# Editing an antibody against ribosomal protein bL28

The starting design was an antibody Fv that sat across a strand and a neighbouring helix of its target, large ribosomal subunit protein bL28.

Target: MSRVCDITGQGKSFGNKVSHSNRKTKRTYLVNLHNVTLLSDILNRKFKFKVSSRTLRTIDYKGGFDLYLLNTSSRKLTDKAQKIKKLVKNAVAKGVKVSL

Starting design: VH: EVQLVESGGGLVQPGGSLRLSCAASGFIVGNHTMNWVRQAPGKGLEWVGEIRSKLKGSTTHYAESVKGRFTISRDDSKNSLYLQMNSLKTEDTAVYYCARLESNGIRVPSGYNGRNPWGQGTTVTVSS VL: DIVMTQTPLSLSVTPGQPASISCKSSQSLLSSNGFTYLNWVLQKPGQSPQRLIYEVSNRASGVPDRFSGSGSGTDFTLKISRVEAEDVGVYYCMQNLGLPTFGQGTKLEIK

The two are predicted to dock like this:
């Protein structure tokens, strides 16, 4: 069962099994994931992902998926998201313009 | 916690000028297309104009009824949007709203909580 | 400009009964990016407008599931499965494929 955000990996430390860690109790709740479609204007493509509410708010705050990827450190992104970020950066470097 | 708050409405005579402000919080105003929409007393909603996001070149567009008289601008340092209205006519009398009309290419199923991005409106009355 | 035409312009509905509002655009609202730029806005009496449905069928936050949107191309429908007193107001369809335009509005009343 994949309970992690496709974009940021939130939920990776899903409920540590208790050994001697004090942090287990902070991880007993599940991350809410939404099935979403994200449009990249730069790539003219839609992507379907499971995304956390926190990541969705950040994407909206930053003005959409393209700007989110361009303005988010790659270390905060999953491998899937990093690949898309590279495609967006390359398209911008080649002078692809956002129409509409 | 997305919020838009308009201000600057008032009573003005025909031919006069007025500047409306819209303060945004909970999002970066320059990363979105922002709109002015108005509603004359007892009438429907009428789009007035837009300023596009920085990514789209911050270009402005206007309804034909206001073109040449109204100017939209944005101050990114104050996260604010403005509508400069010149050569006002009685038919410009309306409640003016600032609004975010786009979903930013995000399709989310219902049940996701957030605010609708329309302000409360500010009233402009153009009368002798 | 893309013209948005709503029918009916007025509805009077008994509480608990369904309601349906039609919206037709003068051209297709489907973009080459695969999004259809059709939205519904509700203005309750004495309030500012609020987003109800975006991209044809997606409910905005806090919108009850008795509201549903459907359609494609140029023909769109807003349905309320069971009208409640709080649903009173004016419903607008709006497109933002081009420069935004609104339908004339449909006033919903309780009888």
């Amino acid at each position: 069962m994949s309970r992690v955000c496709d974009i940021t990996g939130q939920g990776k430390s899903f409920g540590n099994k208790v050994s001697h860690s004090n942090r287990k109790t902070k991880r007993t709740y599940l991350v809410n994931l939404h099935n979403v479609t994200l449009l990249s204007d730069i790539l003219n493509r839609k992507f379907k992902f499971k995304v956390s509410s926190r990541t969705l708010r950040t994407i909206d705050y930053k003005g959409g998926f393209d700007l989110y990827l361009l303005n988010t450190s790659s270390r905060k992104l999953t491998d899937k998201a990093q690949k898309i970020k590279k495609l967006v950066k390359n398209a911008v470097a080649k002078g692809v313009k956002v129409s509409l | 916690e997305v919020q838009l708050v308009e201000s600057g409405g008032g009573l003005v005579q025909p031919g006069g000028s007025l500047r409306l402000s819209c303060a945004a919080s909970g999002f970066i105003v320059g990363n979105h297309t922002m709109n002015w929409v108005r509603q004359a007393p007892g009438k429907g909603l009428e789009w007035v104009g837009e300023i596009r996001s920085k990514l789209k070149g911050s270009t402005t567009h206007y309804a034909e009824s206001v073109k040449g008289r109204f100017t939209i601008s944005r101050d990114d340092s104050k996260n604010s949007l403005y509508l400069q209205m010149n050569s006002l006519k009685t038919e410009d009398t309306a409640v003016y709203y600032c609004a975010r009309l786009e979903s930013n290419g995000i399709r989310v199923p219902s049940g996701y909580n957030g605010r609708n991005p329309w302000g409360q409106g500010t009233t402009v009355t153009v009368s002798s | 400009d893309i013209v948005m035409t709503q029918t009916p312009l007025s509805l009077s509905v008994t509480p608990g009964q369904p309601a349906s509002i039609s919206c037709k655009s003068s051209q297709s609202l489907l973009s080459s990016n695969g999004f259809t730029y059709l939205n519904w806005v509700l203005q309750k009496p004495g309030q500012s407008p609020q987003r109800l449905i975006y991209e044809v069928s997606n409910r905005a936050s806090g919108v009850p599931d008795r509201f549903s949107g459907s359609g494609s191309g140029t023909d769109f429908t807003l349905k309320i499965s069971r009208v409640e007193a709080e649903d009173v107001g004016v419903y607008y369809c709006m497109q933002n494929l081009g420069l935004p335009t609104f339908g004339q509005g449909t006033k919903l009343e309780i009888k």

We'll call the antibody's heavy and light chains HC and LC, numbering each sequentially. All the structures and binding effects here were predicted by computer, and none was measured in a laboratory.

CDR-H3 made most of the contact. HC Gly105 and Arg107 paired backbone to backbone with target Leu39 and Thr37, while HC Arg100 and Asn104 held Asp60 on the target helix. Around them, CDR-H1 met target Tyr61, CDR-H2 reached the target's C-terminal tail, and CDR-L1 covered target Leu39.

## HC I28P

HC Ile28, in CDR-H1, leaned on target Tyr61 and shared a backbone hydrogen bond with it. The I28P variant probably bound more strongly, according to the prediction, and became the parent sequence, the base for further edits.

Proline stayed against Tyr61 without the hydrogen bond. HC Phe27 and His32 lost contacts too, while HC Tyr112 reached target Arg57. The contacts alone did not explain the gain, but proline may have stiffened the loop in a useful shape.

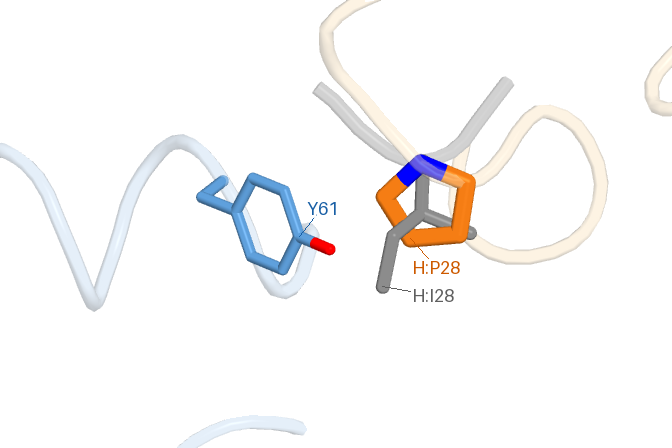
HC I28P beside target Tyr61, with the old side chain gray, the new one orange and the target blue. Throughout, dashed lines are the polar contacts of just the one model drawn; the discussion ignores those that don't recur across predictions.

## LC G34Y

LC Gly34, in CDR-L1, only grazed target Lys46. Introducing G34Y was predicted to lower binding to the target, so the parent sequence stood.

Tyrosine made no better contact with Lys46, and HC Tyr112 lost a hydrogen bond to the backbone of target Arg57. Glycine allows backbone angles that other residues resist, and this loop may have needed them.

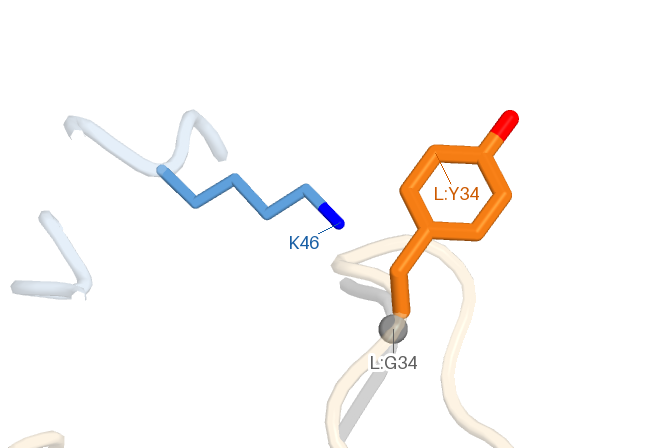
LC G34Y beside target Lys46.

## LC N33Q

Next door, LC Asn33 rested against target Leu39. Think of N33Q as a neutral edit for predicted binding. It was not carried forward.

The longer glutamine kept Leu39 and added hydrogen bonds with target Asn44 and Lys46. Such bonds may have done little more than replace bonds to water.

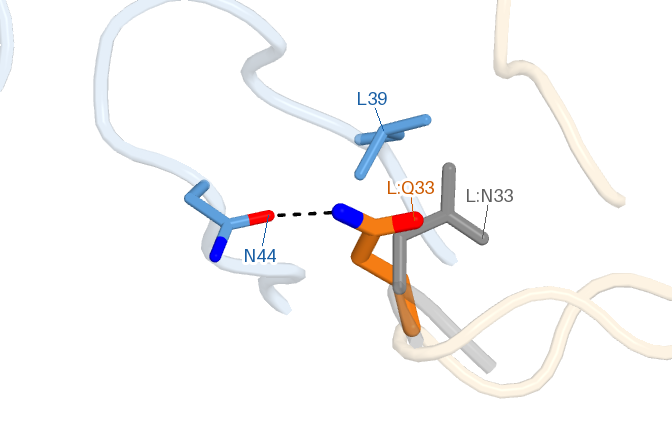
LC N33Q with target Leu39 and Asn44.

## HC L55K + HC I106V + LC F35R

HC Leu55 touched target Leu67 and Val98, HC Ile106 nestled among target Leu38, Ile59 and Asp60, and LC Phe35 lay over target Thr37, Leu39 and Lys46. Variant L55K + I106V + F35R was computed to be affinity-lowering and was dropped.

Lys55 lost Val98, and the shorter Val106 gave up Ile59 and Asp60, touching target Val36 and Leu38 on the strand. Arg35 kept Leu39 and formed a salt bridge with target Asp41. Lost nonpolar contact plausibly outweighed that bridge, though no single edit could be blamed.

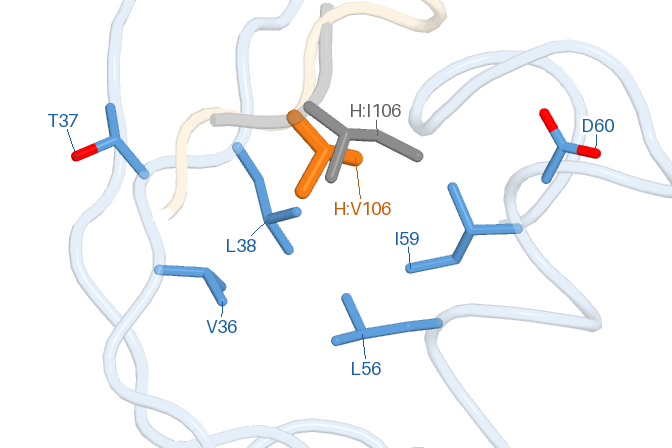
HC I106V among target Val36, Leu38, Ile59 and Asp60.

## HC R107Y

HC Arg107 paired with target Thr37, its positive charge close to that of target Lys46. Under R107Y, the modelled interface became neither stronger nor weaker, and the parent sequence kept arginine.

Tyrosine preserved the backbone pairing and removed the like charge. HC Ser110 gained a hydrogen bond to target His34, while HC Tyr112 left target Arg57. The backbone seemed to matter more here than the side chain.

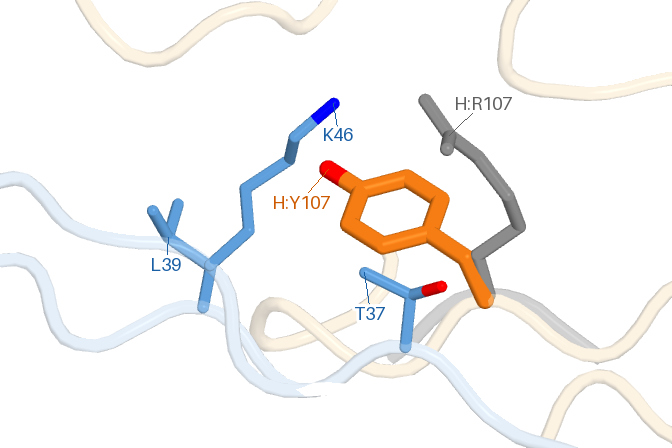
HC R107Y with target Thr37, Leu39 and Lys46.

## HC G114P

HC Gly114, late in CDR-H3, had no lasting contact with the target. With G114P, what we got was an improvement in predicted binding, and this design became the parent sequence.

Proline just brushed target Asp60, and HC Ser110 bonded to target His34. That bond had also appeared with R107Y without benefit, so the likelier explanation was that proline restrained a long, flexible loop.

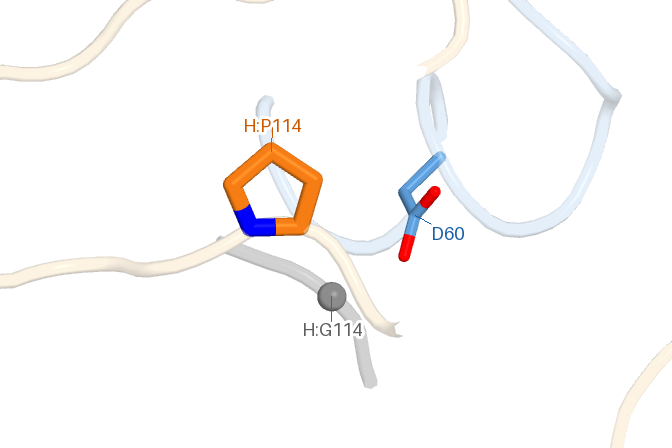
HC G114P near target Asp60.

## HC R52Q + HC R107N + HC S110L

HC Arg52 lay against target Leu100 and bonded to its backbone, HC Arg107 paired with target Thr37, and HC Ser110 bonded to target His34. The R52Q + R107N + S110L variant probably bound far less strongly, going by the prediction, and was discarded.

None of the new residues held on to the target. The antibody shifted, with HC Lys54 and Lys56 finding target Ser99 and Asp41. Losing the pairing with Thr37 may have been costly, but the edits' effects could not be separated.

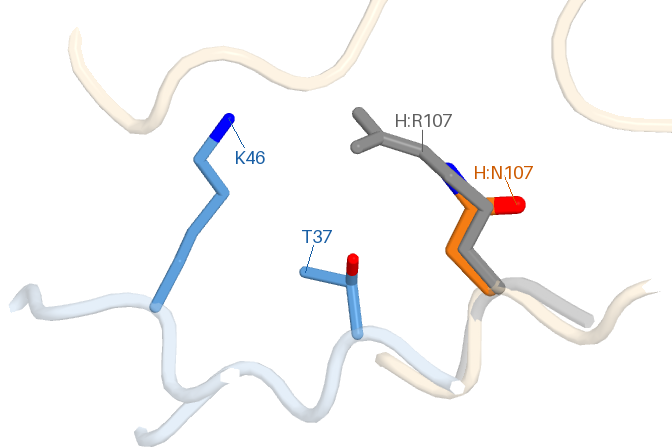
HC R107N with target Thr37 and Lys46.

## HC N31Y

HC Asn31, in CDR-H1, touched target Lys62 and Leu67 and hydrogen-bonded to the Lys62 backbone. Introducing N31Y was expected to leave binding to the target intact, and the parent sequence did not change.

Tyrosine kept both neighbours but lost the bond. Elsewhere, HC Lys56 gained a salt bridge to target Asp41, and HC Tyr112 left target His34. The gains and losses may have cancelled.

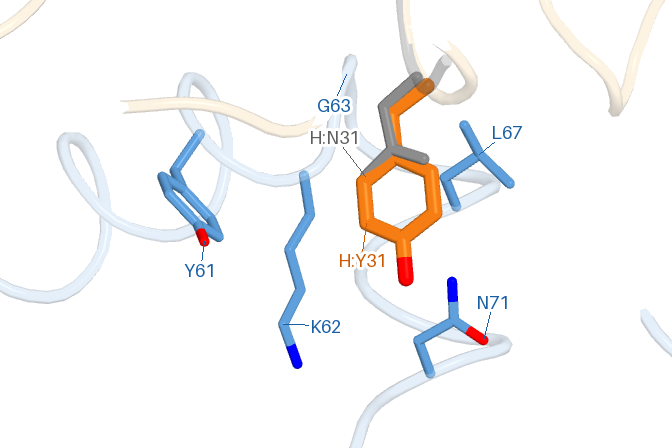
HC N31Y near target Tyr61, Lys62 and Leu67.

## HC V108A

HC Val108 sat among target His34, Val36 and Leu56. Think of V108A as making no real difference to modelled binding. The parent sequence kept valine.

Alanine only skimmed target Asn35 and Val36. That so much contact could go suggested that bulk here contributed little.

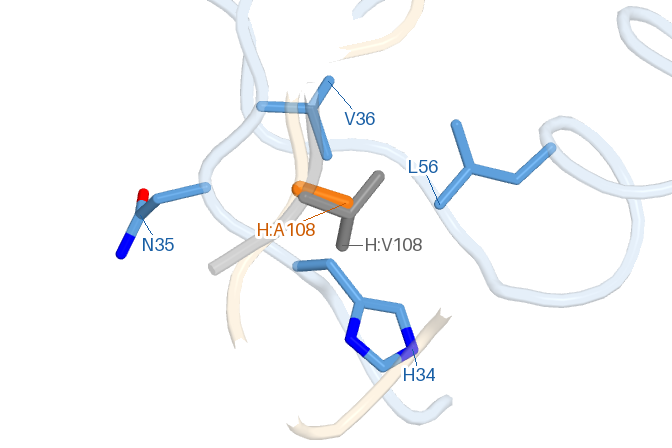
HC V108A with target His34, Asn35, Val36 and Leu56.

## HC P28K + HC Y112L + LC N96S

HC Pro28 rested on target Tyr61, HC Tyr112 spanned target His34, Leu56 and Arg57, and LC Asn96, in CDR-L3, made no consistent contact. Variant P28K + Y112L + N96S was predicted to be sharply affinity-lowering and went no further.

Lys28 hardly reached Tyr61, Leu112 kept only His34, and Ser96 stayed out of contact. HC Val108 and Ser110 also lost His34. Removing the helpful proline and loosening the hold around His34 could both have contributed.

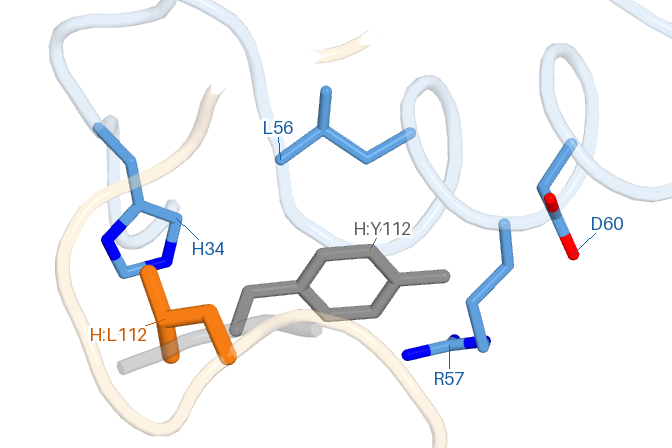
HC Y112L with target His34, Leu56 and Arg57.

## LC F35T

The ring of LC Phe35 covered target Thr37, Leu39 and Lys46. Under F35T, the computed interface stayed about as strong, and the edit was not kept.

Threonine traded those contacts for a hydrogen bond to Lys46, while HC Arg107 stopped leaning on Thr37 and HC Ser110 lost its bond to target His34. The new bond may have compensated, and a ring was apparently optional.

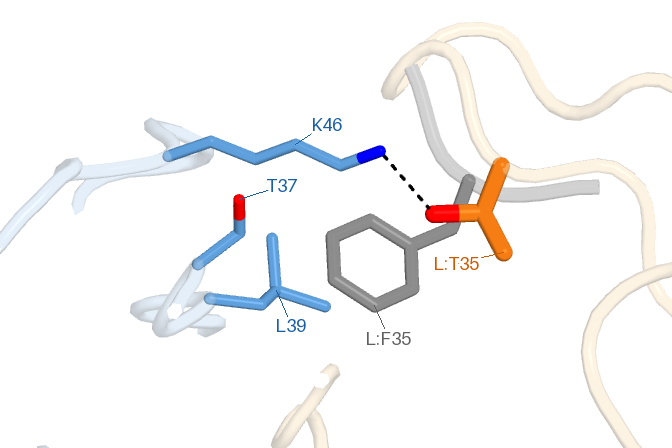
LC F35T with target Thr37, Leu39 and Lys46.

## HC R100H

HC Arg100 formed a salt bridge with target Asp60. With R100H, what we got was no clear shift in predicted binding, so arginine stayed.

Histidine made no lasting contact with the target. The bridge seemed dispensable, perhaps because HC Asn104 still gave Asp60 a polar partner.

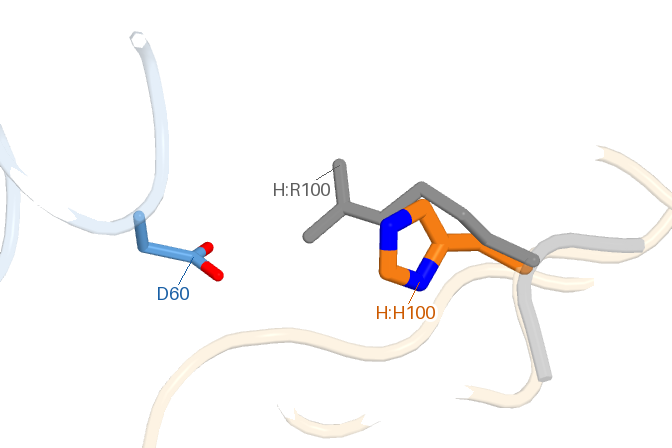
HC R100H near target Asp60.

## HC I106F

HC Ile106 bridged strand and helix, touching target Leu38, Ile59 and Asp60. The I106F variant probably bound less strongly, as modelled, and the parent sequence stood.

Phenylalanine kept those neighbours and added target Leu56, but HC Tyr112 lost target His34. The ring may have been too bulky, nudging the rest of the loop out of place.

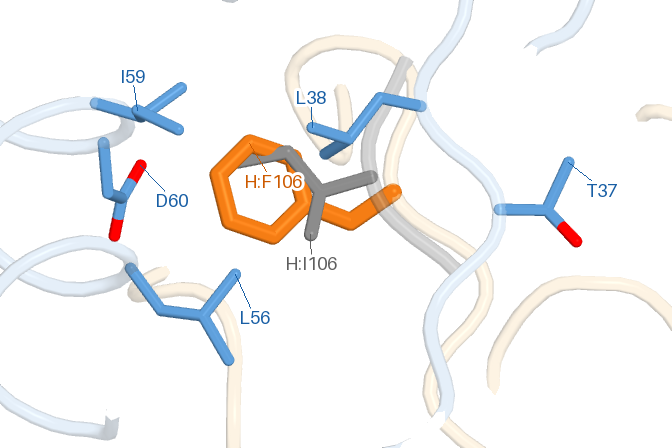
HC I106F among target Leu38, Leu56, Ile59 and Asp60.

## HC R52D + HC R100E + HC N104T

HC Arg52 held target Leu100, while HC Arg100 and Asn104 engaged target Asp60, with Asn104 also touching target Gly63. Introducing R52D + R100E + N104T was predicted to lower binding greatly, and the design was set aside.

Asp52 scarcely met Leu100 and Glu100 had no hold on the target, though Thr104 still bonded to Asp60. HC Arg115 took over the salt bridge, and HC Glu102 came near the like-charged target Asp41. Since R100H had lost its bridge harmlessly, added negative charge or the loss of Arg52 seemed likelier causes, but neither was tested alone.

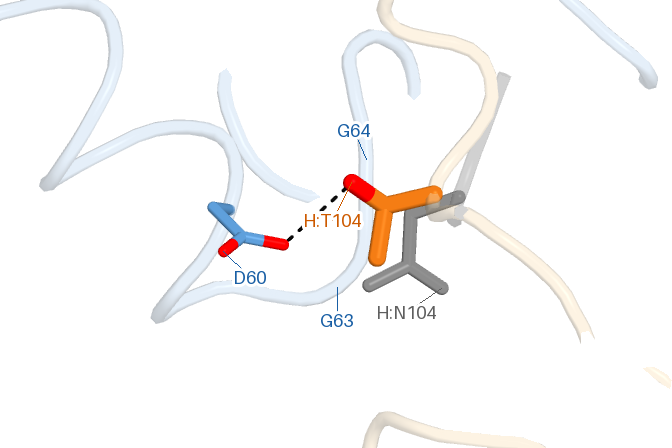
HC N104T with target Asp60, Gly63 and Gly64.

## HC V108A + HC Y112Q + LC F35W

HC Val108 touched target His34, Val36 and Leu56, HC Tyr112 lay along target His34, Leu56 and Arg57, and LC Phe35 covered target Thr37, Leu39 and Lys46. Think of V108A + Y112Q + F35W as a predicted upgrade to binding. All three edits entered the parent sequence.

Ala108 kept Val36, Gln112 hydrogen-bonded to target His34 and Ser53, and Trp35 rested on Leu39. HC Pro109 and Pro114 settled against target His34 and Asp60, and the charge of HC Arg107 no longer sat near Lys46. V108A alone had been neutral, so the gain presumably came from the other edits or from the combination.

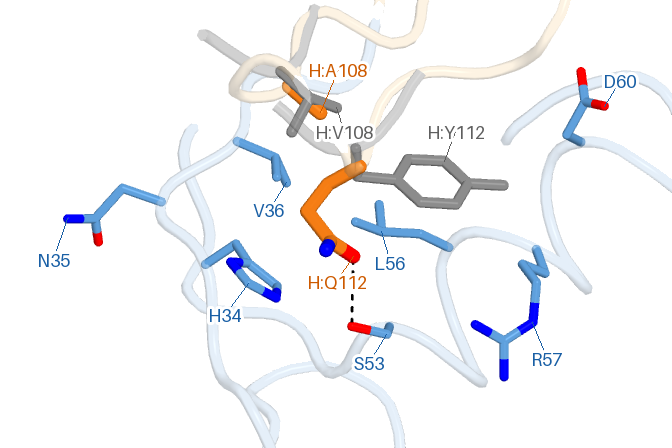
HC Y112Q + HC V108A with target His34, Val36, Ser53 and Leu56.

## HC I28P + HC V108A + HC Y112Q + HC G114P + LC F35W

That last design was the best overall. It was predicted to bind far better than the starting design, and its interface was modelled with confidence.

Final design: VH: EVQLVESGGGLVQPGGSLRLSCAASGFPVGNHTMNWVRQAPGKGLEWVGEIRSKLKGSTTHYAESVKGRFTISRDDSKNSLYLQMNSLKTEDTAVYYCARLESNGIRAPSGQNPRNPWGQGTTVTVSS VL: DIVMTQTPLSLSVTPGQPASISCKSSQSLLSSNGWTYLNWVLQKPGQSPQRLIYEVSNRASGVPDRFSGSGSGTDFTLKISRVEAEDVGVYYCMQNLGLPTFGQGTKLEIK

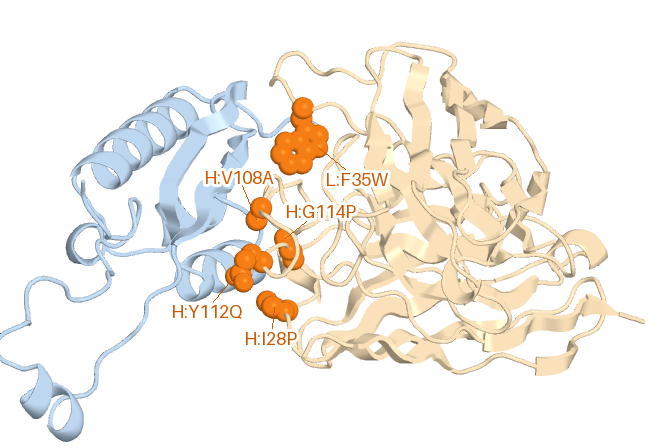
The whole final complex, with the target pale blue, the antibody pale orange and the side chains that differ from the start as orange spheres.

## What this target wanted

The predictions favored a CDR-H3 whose backbone paired with target Thr37 and Leu39, with a medium-sized nonpolar side chain, HC Ile106, against target Leu38 and Ile59. The best design offered polar partners on either side: HC Asn104 for target Asp60, and HC Gln112 for target His34 and Ser53. It set HC Leu55 against target Leu67 and Val98, and LC Trp35 against target Leu39. The clearest single gains came from prolines at HC 28 and 114, probably through loop shape.

There was room for variation at HC 31, 100, 107 and 108 and at LC 33 and 35, and extra hydrogen bonds alone did not ensure a gain. The predictions disfavored phenylalanine at HC 106 and tyrosine at LC 34. On the weaker evidence of combined edits, they also argued against replacing HC Arg52, putting charges in place of nonpolar contacts, and turning the interface arginines acidic.